# A nanobody against an actinomycete AAA family ATPase

The starting design was a 115-residue nanobody (VHH), set against an AAA family ATPase from Actinomycetes with all three CDRs and part of its framework in contact. All structures and binding outcomes here came from computational prediction, and none was measured in an experiment.

Target sequence, possibly one domain of the protein: MDYPSPLPFRRNAPLPVRRIEELGVEPADRRRWPATIPAVRNVLDQGLDLERLTVIVGENGSGKSTLVEAIAEAYGLNPEGGTHNARHSTQRTESGLAENLKLIRAGGASRKGVFLRAETMHGHFAYLDSIADQNTASDRNNFQSHGESFIEYFSHRSRINGLWIFDEAESALSFNGCLLLMAQVTRLLEDGCQVIMSTHSPLLASLAGADSPVDETMILQLDDFGIHHKEYDDLALVQDWRRFLEEPGGYLRHLI

Starting nanobody: QVQLQESGGGLVQPGGSLRLSCAASGSSISYYRMGWYRQPPGKQREWVATITTEDRTYYADSVKGRFAISRDNAKNTVYLQMNDLKPEDTAVYYCNAKRKMLQSWGQGTQVTVSS

Computed backbone of the complex, before any changes:
């Protein structure tokens, strides 16, 4: 039985990175860092499929930044952040993991990309402020406002339609700044971009949740046992915040 | 708007198998991310498995290797093959279809695994 499409069917742009695998010419030594990190070992042993929006959560030390930085480097982005063509000198990740990765593209996918990190956004905002002096410079020197302006600047002016990688970019943002970032990420996805996002924020992780308008999503929880596929409501992060906010006294009494 | 009806639940002994079906009407499942969820007695609903519009499959850790989600677009039906069933798999199983802000749920089918 044929059913009409519920809306005009629109094919999304092909994924710049649909899957990552170990590059077979020289396998990584599983006894040496970073392959001793369980999540990294999972990728090397089994590969990892990626979706339009892939959200990576986990505690510090679980391998989130190690994996995200390696993907960015293997894709040809500066591992300290920036656009695809911003390569300089010998900036490399400490892990060397990118040398062991093969990135599998969907046919016809963009090769452009942007890597955004909280650590590197300060310098970019100083630059944006310097050029804004010529166009009625803003008196707002709020750090959170600069993070929001950076994403808008790149999505508007560079028109980069490709892979966007966020490594805890929310760390300098207020609650409202995070909501604005979520709206901008949603716009990137609607424009056909692919997003890989490591985060500690239940707000940003909700972009991959059931109430999100984003269709092609996946949430990866990294821990001492490796990589786990999760839905938003099943995340320990989300459940713990819900319990705390429902009855804070239950937790606060324990601090004594 | 897609409408979903689960079937294939029942009583089975530990180690047994069941195949759940989710028949869809009103729209083609080929446009939807399809999933199975379950609600164990006295617990919150939890995710079990997903099949994307590109036929990629993902599983919760608790069922990986034992369950297999699949779809037949010609029959407009999603399946959950459940093998090596354990008492902790006892739950009401729900089929879900998601596209953008649209979500549809079936009414559920009971699976009971007991000696």
């Amino acid at each position: 039985m044929d059913y009409p499409s519920p809306l005009p069917f629109r094919r999304n742009a092909p994924l710049p990175v649909r899957r990552i695998e170990e590059l077979g010419v020289e396998p990584a030594d599983r006894r040496r860092w970073p392959a001793t990190i369980p999540a990294v070992r999972n990728v090397l042993d089994q590969g990892l499929d990626l979706e339009r929006l892939t959200v990576i959560v986990g505690e510090n030390g679980s391998g989130k930044s190690t994996l995200v930085e390696a993907i960015a480097e293997a894709y040809g982005l500066n591992p300290e952040g920036g656009t695809h063509n911003a390569r300089h000198s010998t900036q490399r990740t400490e892990s060397g993991l990118a040398e062991n990765l093969k990135l599998i593209r969907a046919g016809g996918a963009s090769r452009k990309g942007v890597f955004l990190r909280a650590e590197t956004m300060h310098g970019h905002f100083a630059y944006l402020d310097s050029i804004a002096d010529q166009n009625t410079a803003s008196d707002r020197n709020n750090f959170q406002s600069h993070g929001e302006s950076f994403i808008e600047y790149f999505s508007h002016r560079s028109r980069i339609n490709g892979l966007w990688i966020f490594d805890e970019a929310e760390s300098a943002l207020s609650f409202n700044g995070c909501l604005l970032l979520m709206a901008q990420v949603t716009r990137l996805l609607e424009d056909g971009c692919q997003v890989i996002m490591s985060t500690h924020s239940p707000l940003l992780a909700s972009l991959a949740g059931a109430d999100s308008p984003v269709d092609e999503t996946m949430i990866l929880q990294l821990d001492d046992f490796g990589i786990h596929h999760k839905e938003y409501d099943d995340l320990a992060l989300v459940q713990d915040w819900r319990r705390f906010l429902e009855e804070p006294g239950g937790y606060l009494r324990h601090l004594i | 708007q897609v409408q979903l009806q689960e079937s294939g639940g029942g009583l089975v002994q530990p180690g047994g198998s069941l195949r759940l079906s989710c028949a869809a009407s009103g729209s083609s499942i080929s446009y939807y991310r399809m999933g199975w969820y379950r609600q164990p007695p006295g617990k919150q609903r939890e995710w079990v498995a997903t099949i994307t519009t590109e036929d990629r499959t993902y599983y919760a850790d608790s069922v990986k290797g034992r369950f297999a989600i699949s779809r037949d677009n010609a029959k407009n039906t999603v399946y959950l093959q459940m093998n090596d069933l354990k008492p902790e798999d006892t739950a009401v199983y729900y089929c879900n279809a998601k596209r953008k802000m649209l979500q549809s749920w079936g009414q559920g089918t009971q699976v009971t695994v007991s000696s």

Numbering runs sequentially along each chain, without an antibody scheme. The binder's CDR1 lay near the target's N-terminus, with R33 reaching across to target T217 and E231. CDR2 faced the strand residues R18, M218 and H229 and the loop from D49 to E51, while CDR3 followed the target loop from A210 to D215. Framework residues W47 and D61 met the stretch from target H228 to D234.

Each trial made one change to the parent sequence, meaning the best design up to that point, and was compared with it.

## The margins of CDR2 and CDR3

Trial 1 was T50D in CDR2, where the threonine only grazed target E231. Predicted affinity fell sharply. The variant could not be placed reliably on the target, probably because the change put one carboxylate beside another, close to the salt bridge between E231 and binder R33.

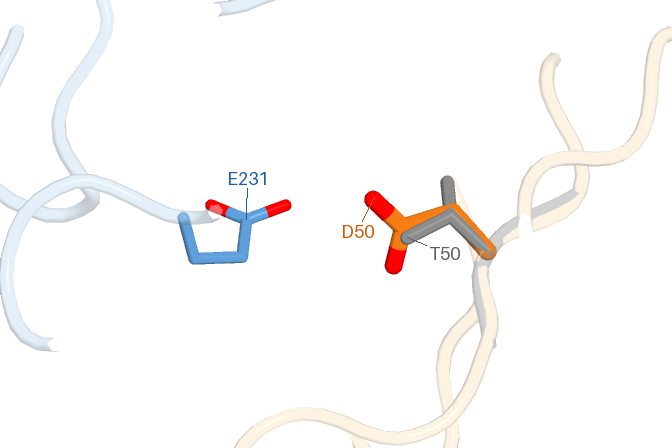
T50D beside target E231, overlaid on the parent's pose, with the old side chain gray, the new one orange and target residues blue. In every panel, a dashed line is a polar contact in that particular model; the text follows the consensus of the predictions, so the two can differ.

Trial 2, R99G, removed a CDR3 side chain that brushed target P6, L7, P8 and D215. This was computed to be strongly unfavorable, and no dependable binding mode emerged. Such light contacts hardly explain the loss, though the arginine may have supported the loop's shape or offered useful positive charge near D215.

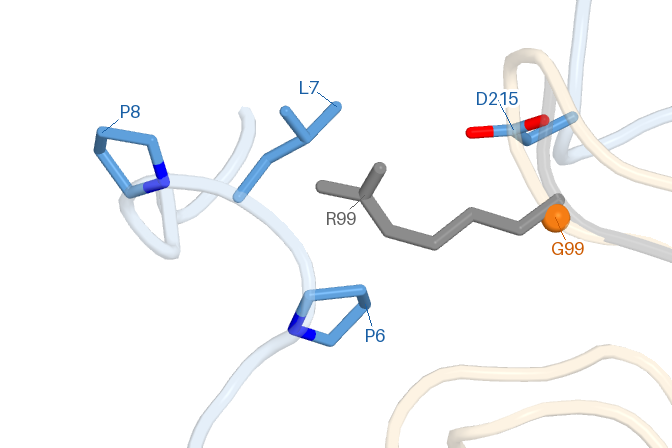
R99G overlaid on the parent's pose, with target P6, L7, P8 and D215.

In trial 3, T53K replaced a CDR2 threonine that had no consistent contact with the target. Predicted affinity was essentially unchanged, so T53 stayed. The lysine skimmed target F9, D215 and E216 without forming a salt bridge, which suggests that bringing a positive charge near these acids was not enough by itself.

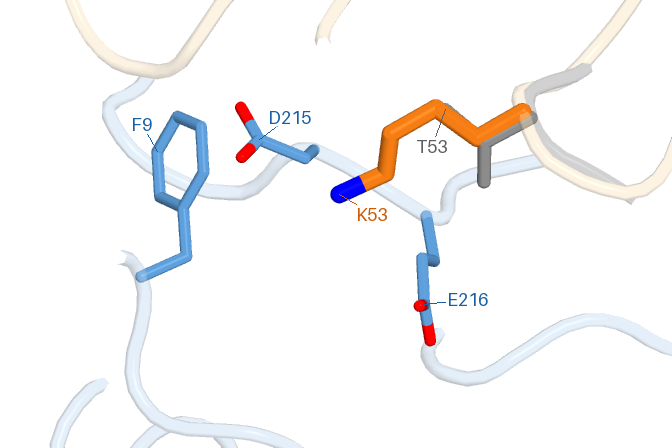
T53K with target F9, D215 and E216.

Trial 4 changed the next residue, which also lacked a steady contact, with E54H. Predicted affinity rose, and H54 joined the parent sequence. The histidine made only a glancing contact with target E216, so the benefit more likely came from removing a negative charge near an acidic surface.

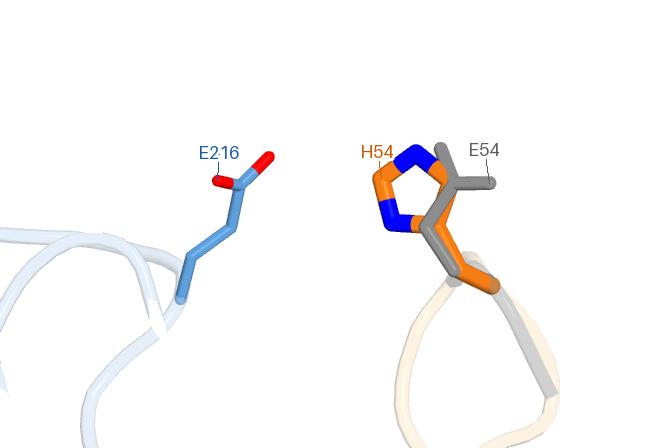
E54H with target E216.

Trial 5 tried R99N, at a point when the arginine just brushed target D215. The result was a steep fall in predicted affinity, with no trustworthy placement of the binder. Asparagine lacks glycine's unusual backbone freedom, so extra flexibility cannot explain both results. The common loss was arginine's length and charge, although the contacts did not reveal how these mattered.

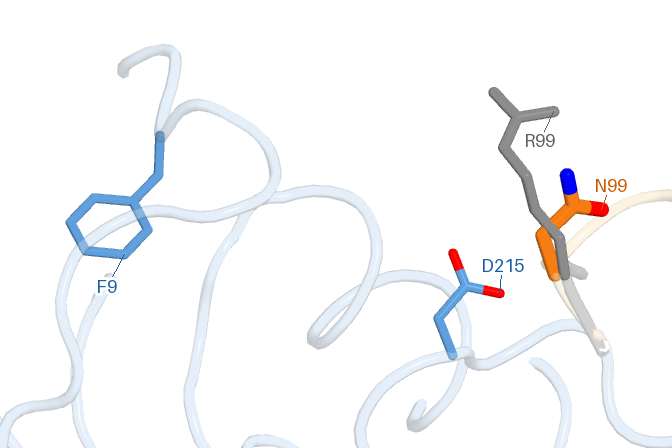
R99N with target F9 and D215.

## The E51 patch and the loop around D215

Trial 6 was R56W in CDR2. The arginine had hydrogen-bonded to the backbone of target R18 and L50, rested against D49 and formed a salt bridge with E51, despite lying near the positive side chain of R18. The change was computed to be highly unfavorable, and the model found no convincing complex. A bulky, neutral indole presumably could not serve a site that offered backbone carbonyls and carboxylates.

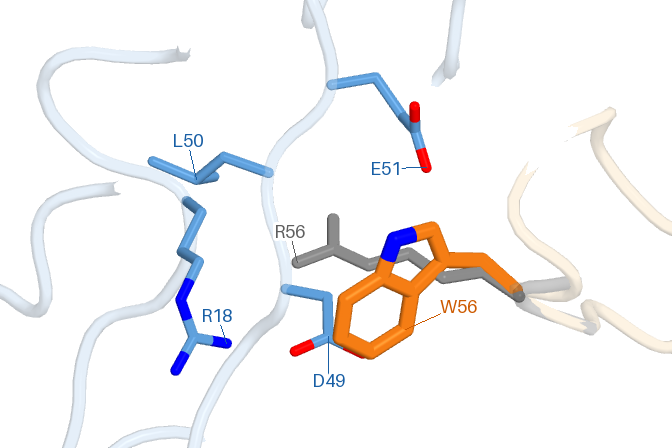
R56W overlaid on the parent's pose, with target R18, D49, L50 and E51.

Y58Q, in trial 7, replaced a CDR2 tyrosine that hydrogen-bonded to target E51 and lay against E51, M218 and H229. Predicted affinity dropped a long way, and the binder's position became uncertain. Glutamine can donate a hydrogen bond, but it probably lacked the reach and broad face to do so while covering M218 and H229.

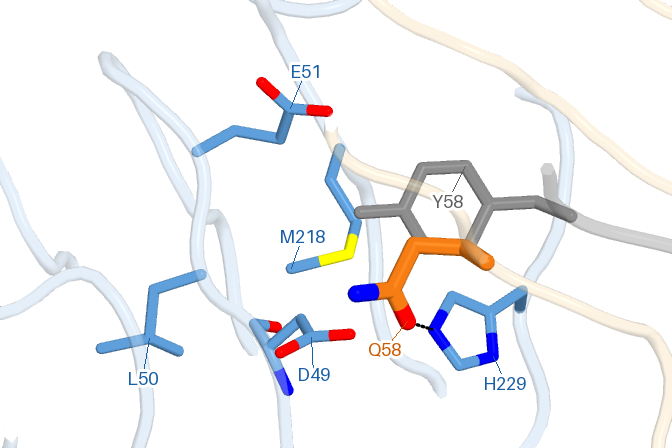
Y58Q with target D49, L50, E51, M218 and H229.

Trial 8 moved to CDR3 with K100F. The lysine's hydrogen bond to target D215 came from its backbone. The swap was computed to be very unfavorable, with no reliable bound arrangement. Phenylalanine has the same backbone groups, so the cause probably lay in losing the positive charge or in fitting a rigid ring against the target loop.

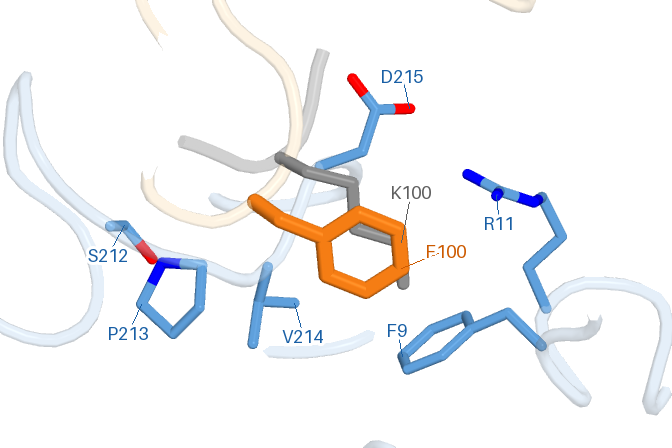
K100F with target F9, R11 and S212 through D215.

Trial 9, R56K, kept the charge of the arginine that engaged target R18, D49, L50 and E51. Predicted affinity fell steeply. The lysine retained the hydrogen bond to the L50 backbone but lost the bond to R18, the contact with D49 and the E51 salt bridge. Charge alone was apparently insufficient: arginine's flat guanidinium group can donate hydrogen bonds across a wider span than lysine's amine.

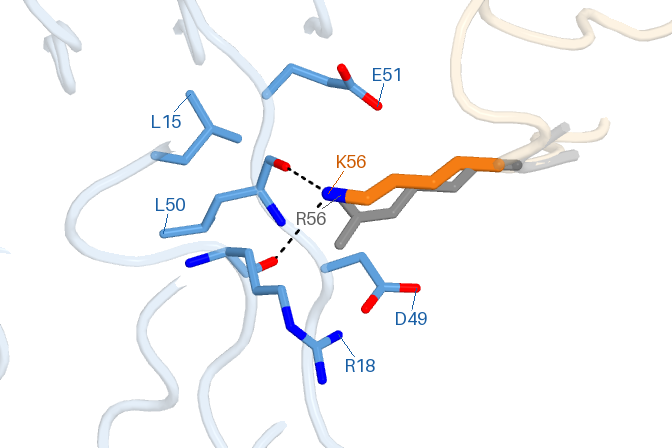
R56K with target L15, R18, D49, L50 and E51.

Trial 10 was K100R, at the CDR3 lysine whose backbone bonded to target D215. This was computed to be favorable and was carried forward. The arginine kept that bond, settled against target F9 and P213, and formed a salt bridge with E190, although it also approached the positive R11. Its longer reach probably made the bridge possible.

The surrounding interface shifted too, and may have contributed. Binder R33, T52 and T53 picked up a salt bridge, a close contact and a backbone hydrogen bond, respectively, with target E216. Meanwhile K98 and M101 lost their contacts with target S212, and Y58 stopped leaning on E51 while keeping its hydrogen bond.

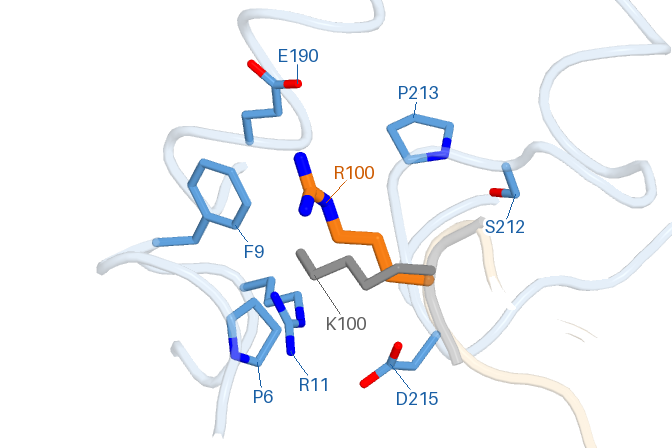
K100R with target P6, F9, R11, E190, S212, P213 and D215.

## CDR2 against E51, M218 and H229

Trial 11 was Y58N. The tyrosine still bonded to target E51 and covered M218 and H229. A large fall in predicted affinity followed, and the complex could not be modelled with confidence. Asparagine is shorter than glutamine and probably left the same surface uncovered.

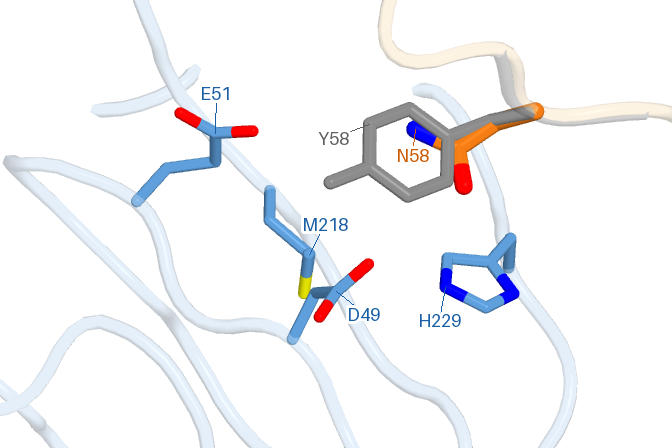
Y58N overlaid on the parent's pose, with target D49, E51, M218 and H229.

Trial 12, Y58H, offered a different polar ring in place of the tyrosine spanning target E51, M218 and H229. It was computed to be strongly unfavorable, again without a settled binding mode. The smaller imidazole likely could not put a donor where the tyrosine hydroxyl had been.

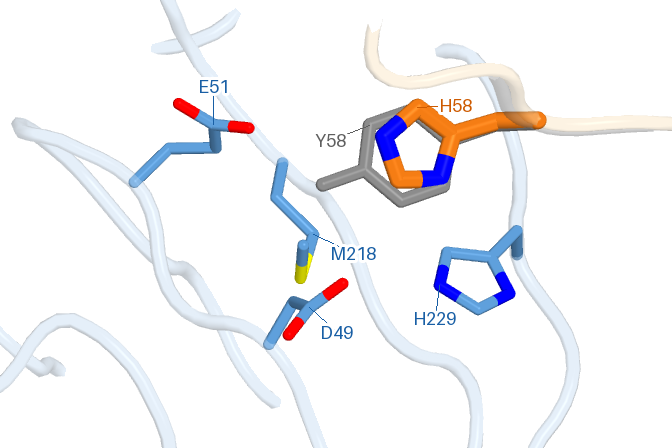
Y58H overlaid on the parent's pose, with target D49, E51, M218 and H229.

In trial 13, Y58L put a purely hydrophobic side chain at those same contacts. Predicted affinity fell heavily, and no credible placement was found. Leucine might suit target M218, but its side chain cannot hydrogen-bond to E51. Together, the four substitutions suggested that this site needed tyrosine's combination of a broad ring and a distant hydroxyl.

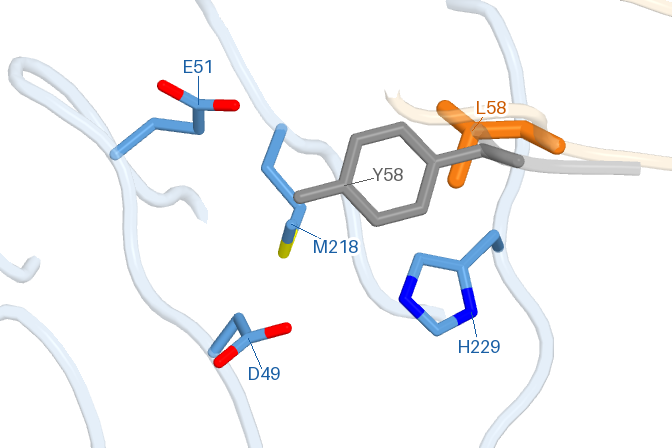
Y58L with target D49, E51, M218 and H229.

Trial 14 was R56H. By then the arginine formed salt bridges with both target D49 and E51, alongside its bonds to the R18 and L50 backbone. The change was computed to be unfavorable, though less severely than tryptophan or lysine had been in an earlier parent sequence.

Histidine kept only a hydrogen bond to E51, probably being too short and too weakly charged to span the site. Binder R33, T52 and T53 also lost their contacts with target E216. New ones, from R33 to the D215 backbone, T50 to E231 and Y58 to E51, apparently did not compensate.

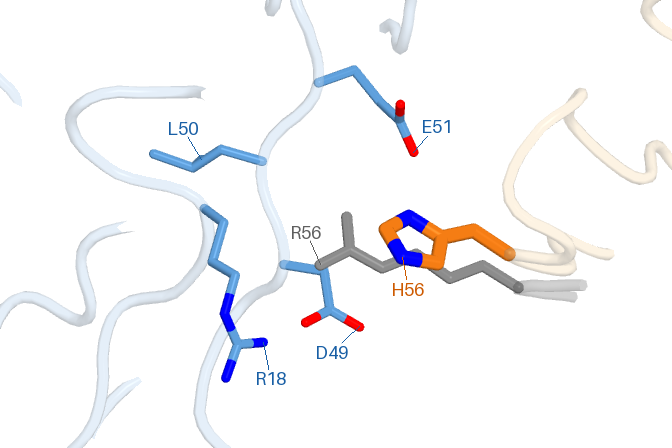
R56H with target R18, D49, L50 and E51.

## CDR1 and the base of CDR3

Trial 15, S28R, replaced a CDR1 serine with no lasting target contact. Predicted affinity fell, and S28 was retained. The arginine found no steady partner either, so local contacts did not explain the result. Farther away, binder R33 and T52 let go of target E216 and R99 left P6, while Y58 leaned on E51 again and K98 bonded to the S212 and V214 backbone. A small shift of the whole binder may have been responsible.

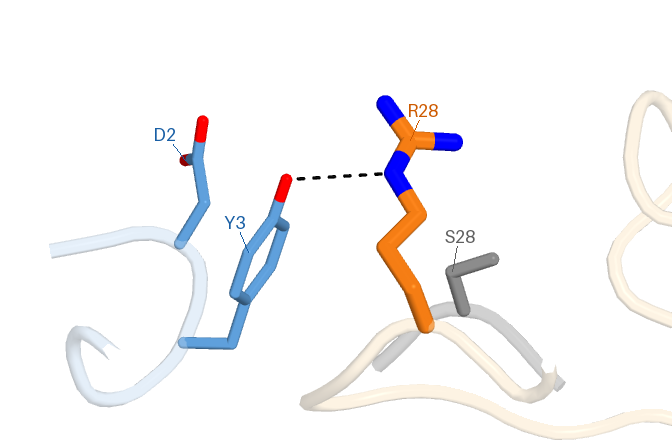
S28R with target D2 and Y3.

Trial 16 was K98R in CDR3, where the lysine hydrogen-bonded to the backbone of target G209 and rested against A210. Predicted affinity rose, and the change was kept. The arginine preserved both contacts, added hydrogen bonds to the A208 backbone and to T217, and formed a salt bridge with E231. Its guanidinium group appeared to connect the target loop with the nearby acid, which lysine had not done.

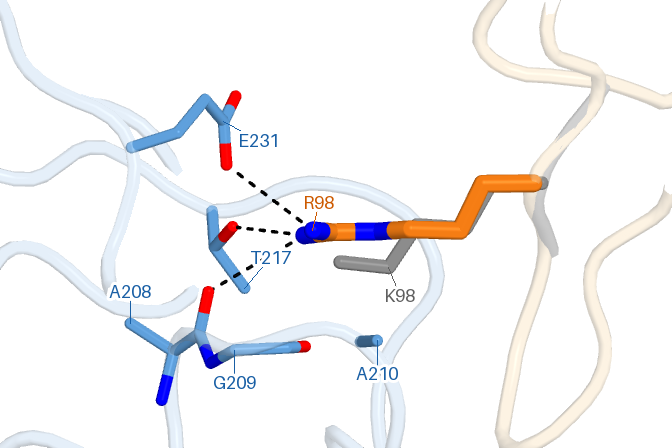
K98R with target A208, G209, A210, T217 and E231.

## What this target wants from a binder

The best design carried E54H, K100R and K98R. Its predicted affinity was far above that of the starting nanobody, and its interface was modelled with confidence.

Final nanobody: QVQLQESGGGLVQPGGSLRLSCAASGSSISYYRMGWYRQPPGKQREWVATITTHDRTYYADSVKGRFAISRDNAKNTVYLQMNDLKPEDTAVYYCNARRRMLQSWGQGTQVTVSS

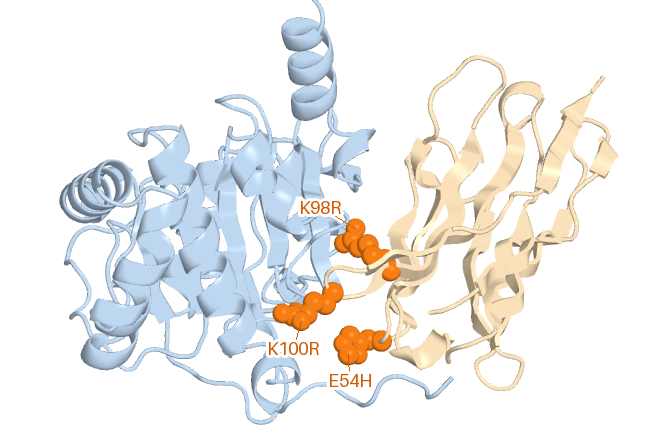
The final complex, with the target pale blue, the binder pale orange and the side chains that differ from the start as orange spheres.

The predictions favored arginine where the target presented carboxylates beside exposed backbone. Binder R56 served target D49 and E51, R98 linked A208 and G209 with E231, and R100 reached E190 while lying along P213 and V214. Lysine was computed to be poorer at all three positions. They also favored tyrosine at 58, bonding to E51 and covering M218 and H229, and arginine at 99 despite its sparse contacts. Histidine was preferred to glutamate at 54.

Binder R33, bridging target E216 and E231, and the framework contacts of W47 and D61 were also part of the final interface, but substitutions there went untested.

The predictions argued against acids at binder positions 50 and 54, bulky aromatics in place of the positive residues at 56 and 100, and smaller side chains at 58 and 99. Added positive charge brought no predicted gain at 28 or 53, where it found no firm partner. On this acidic surface, the predictions favored a charge that reached a specific carboxylate and could engage the neighboring backbone as well.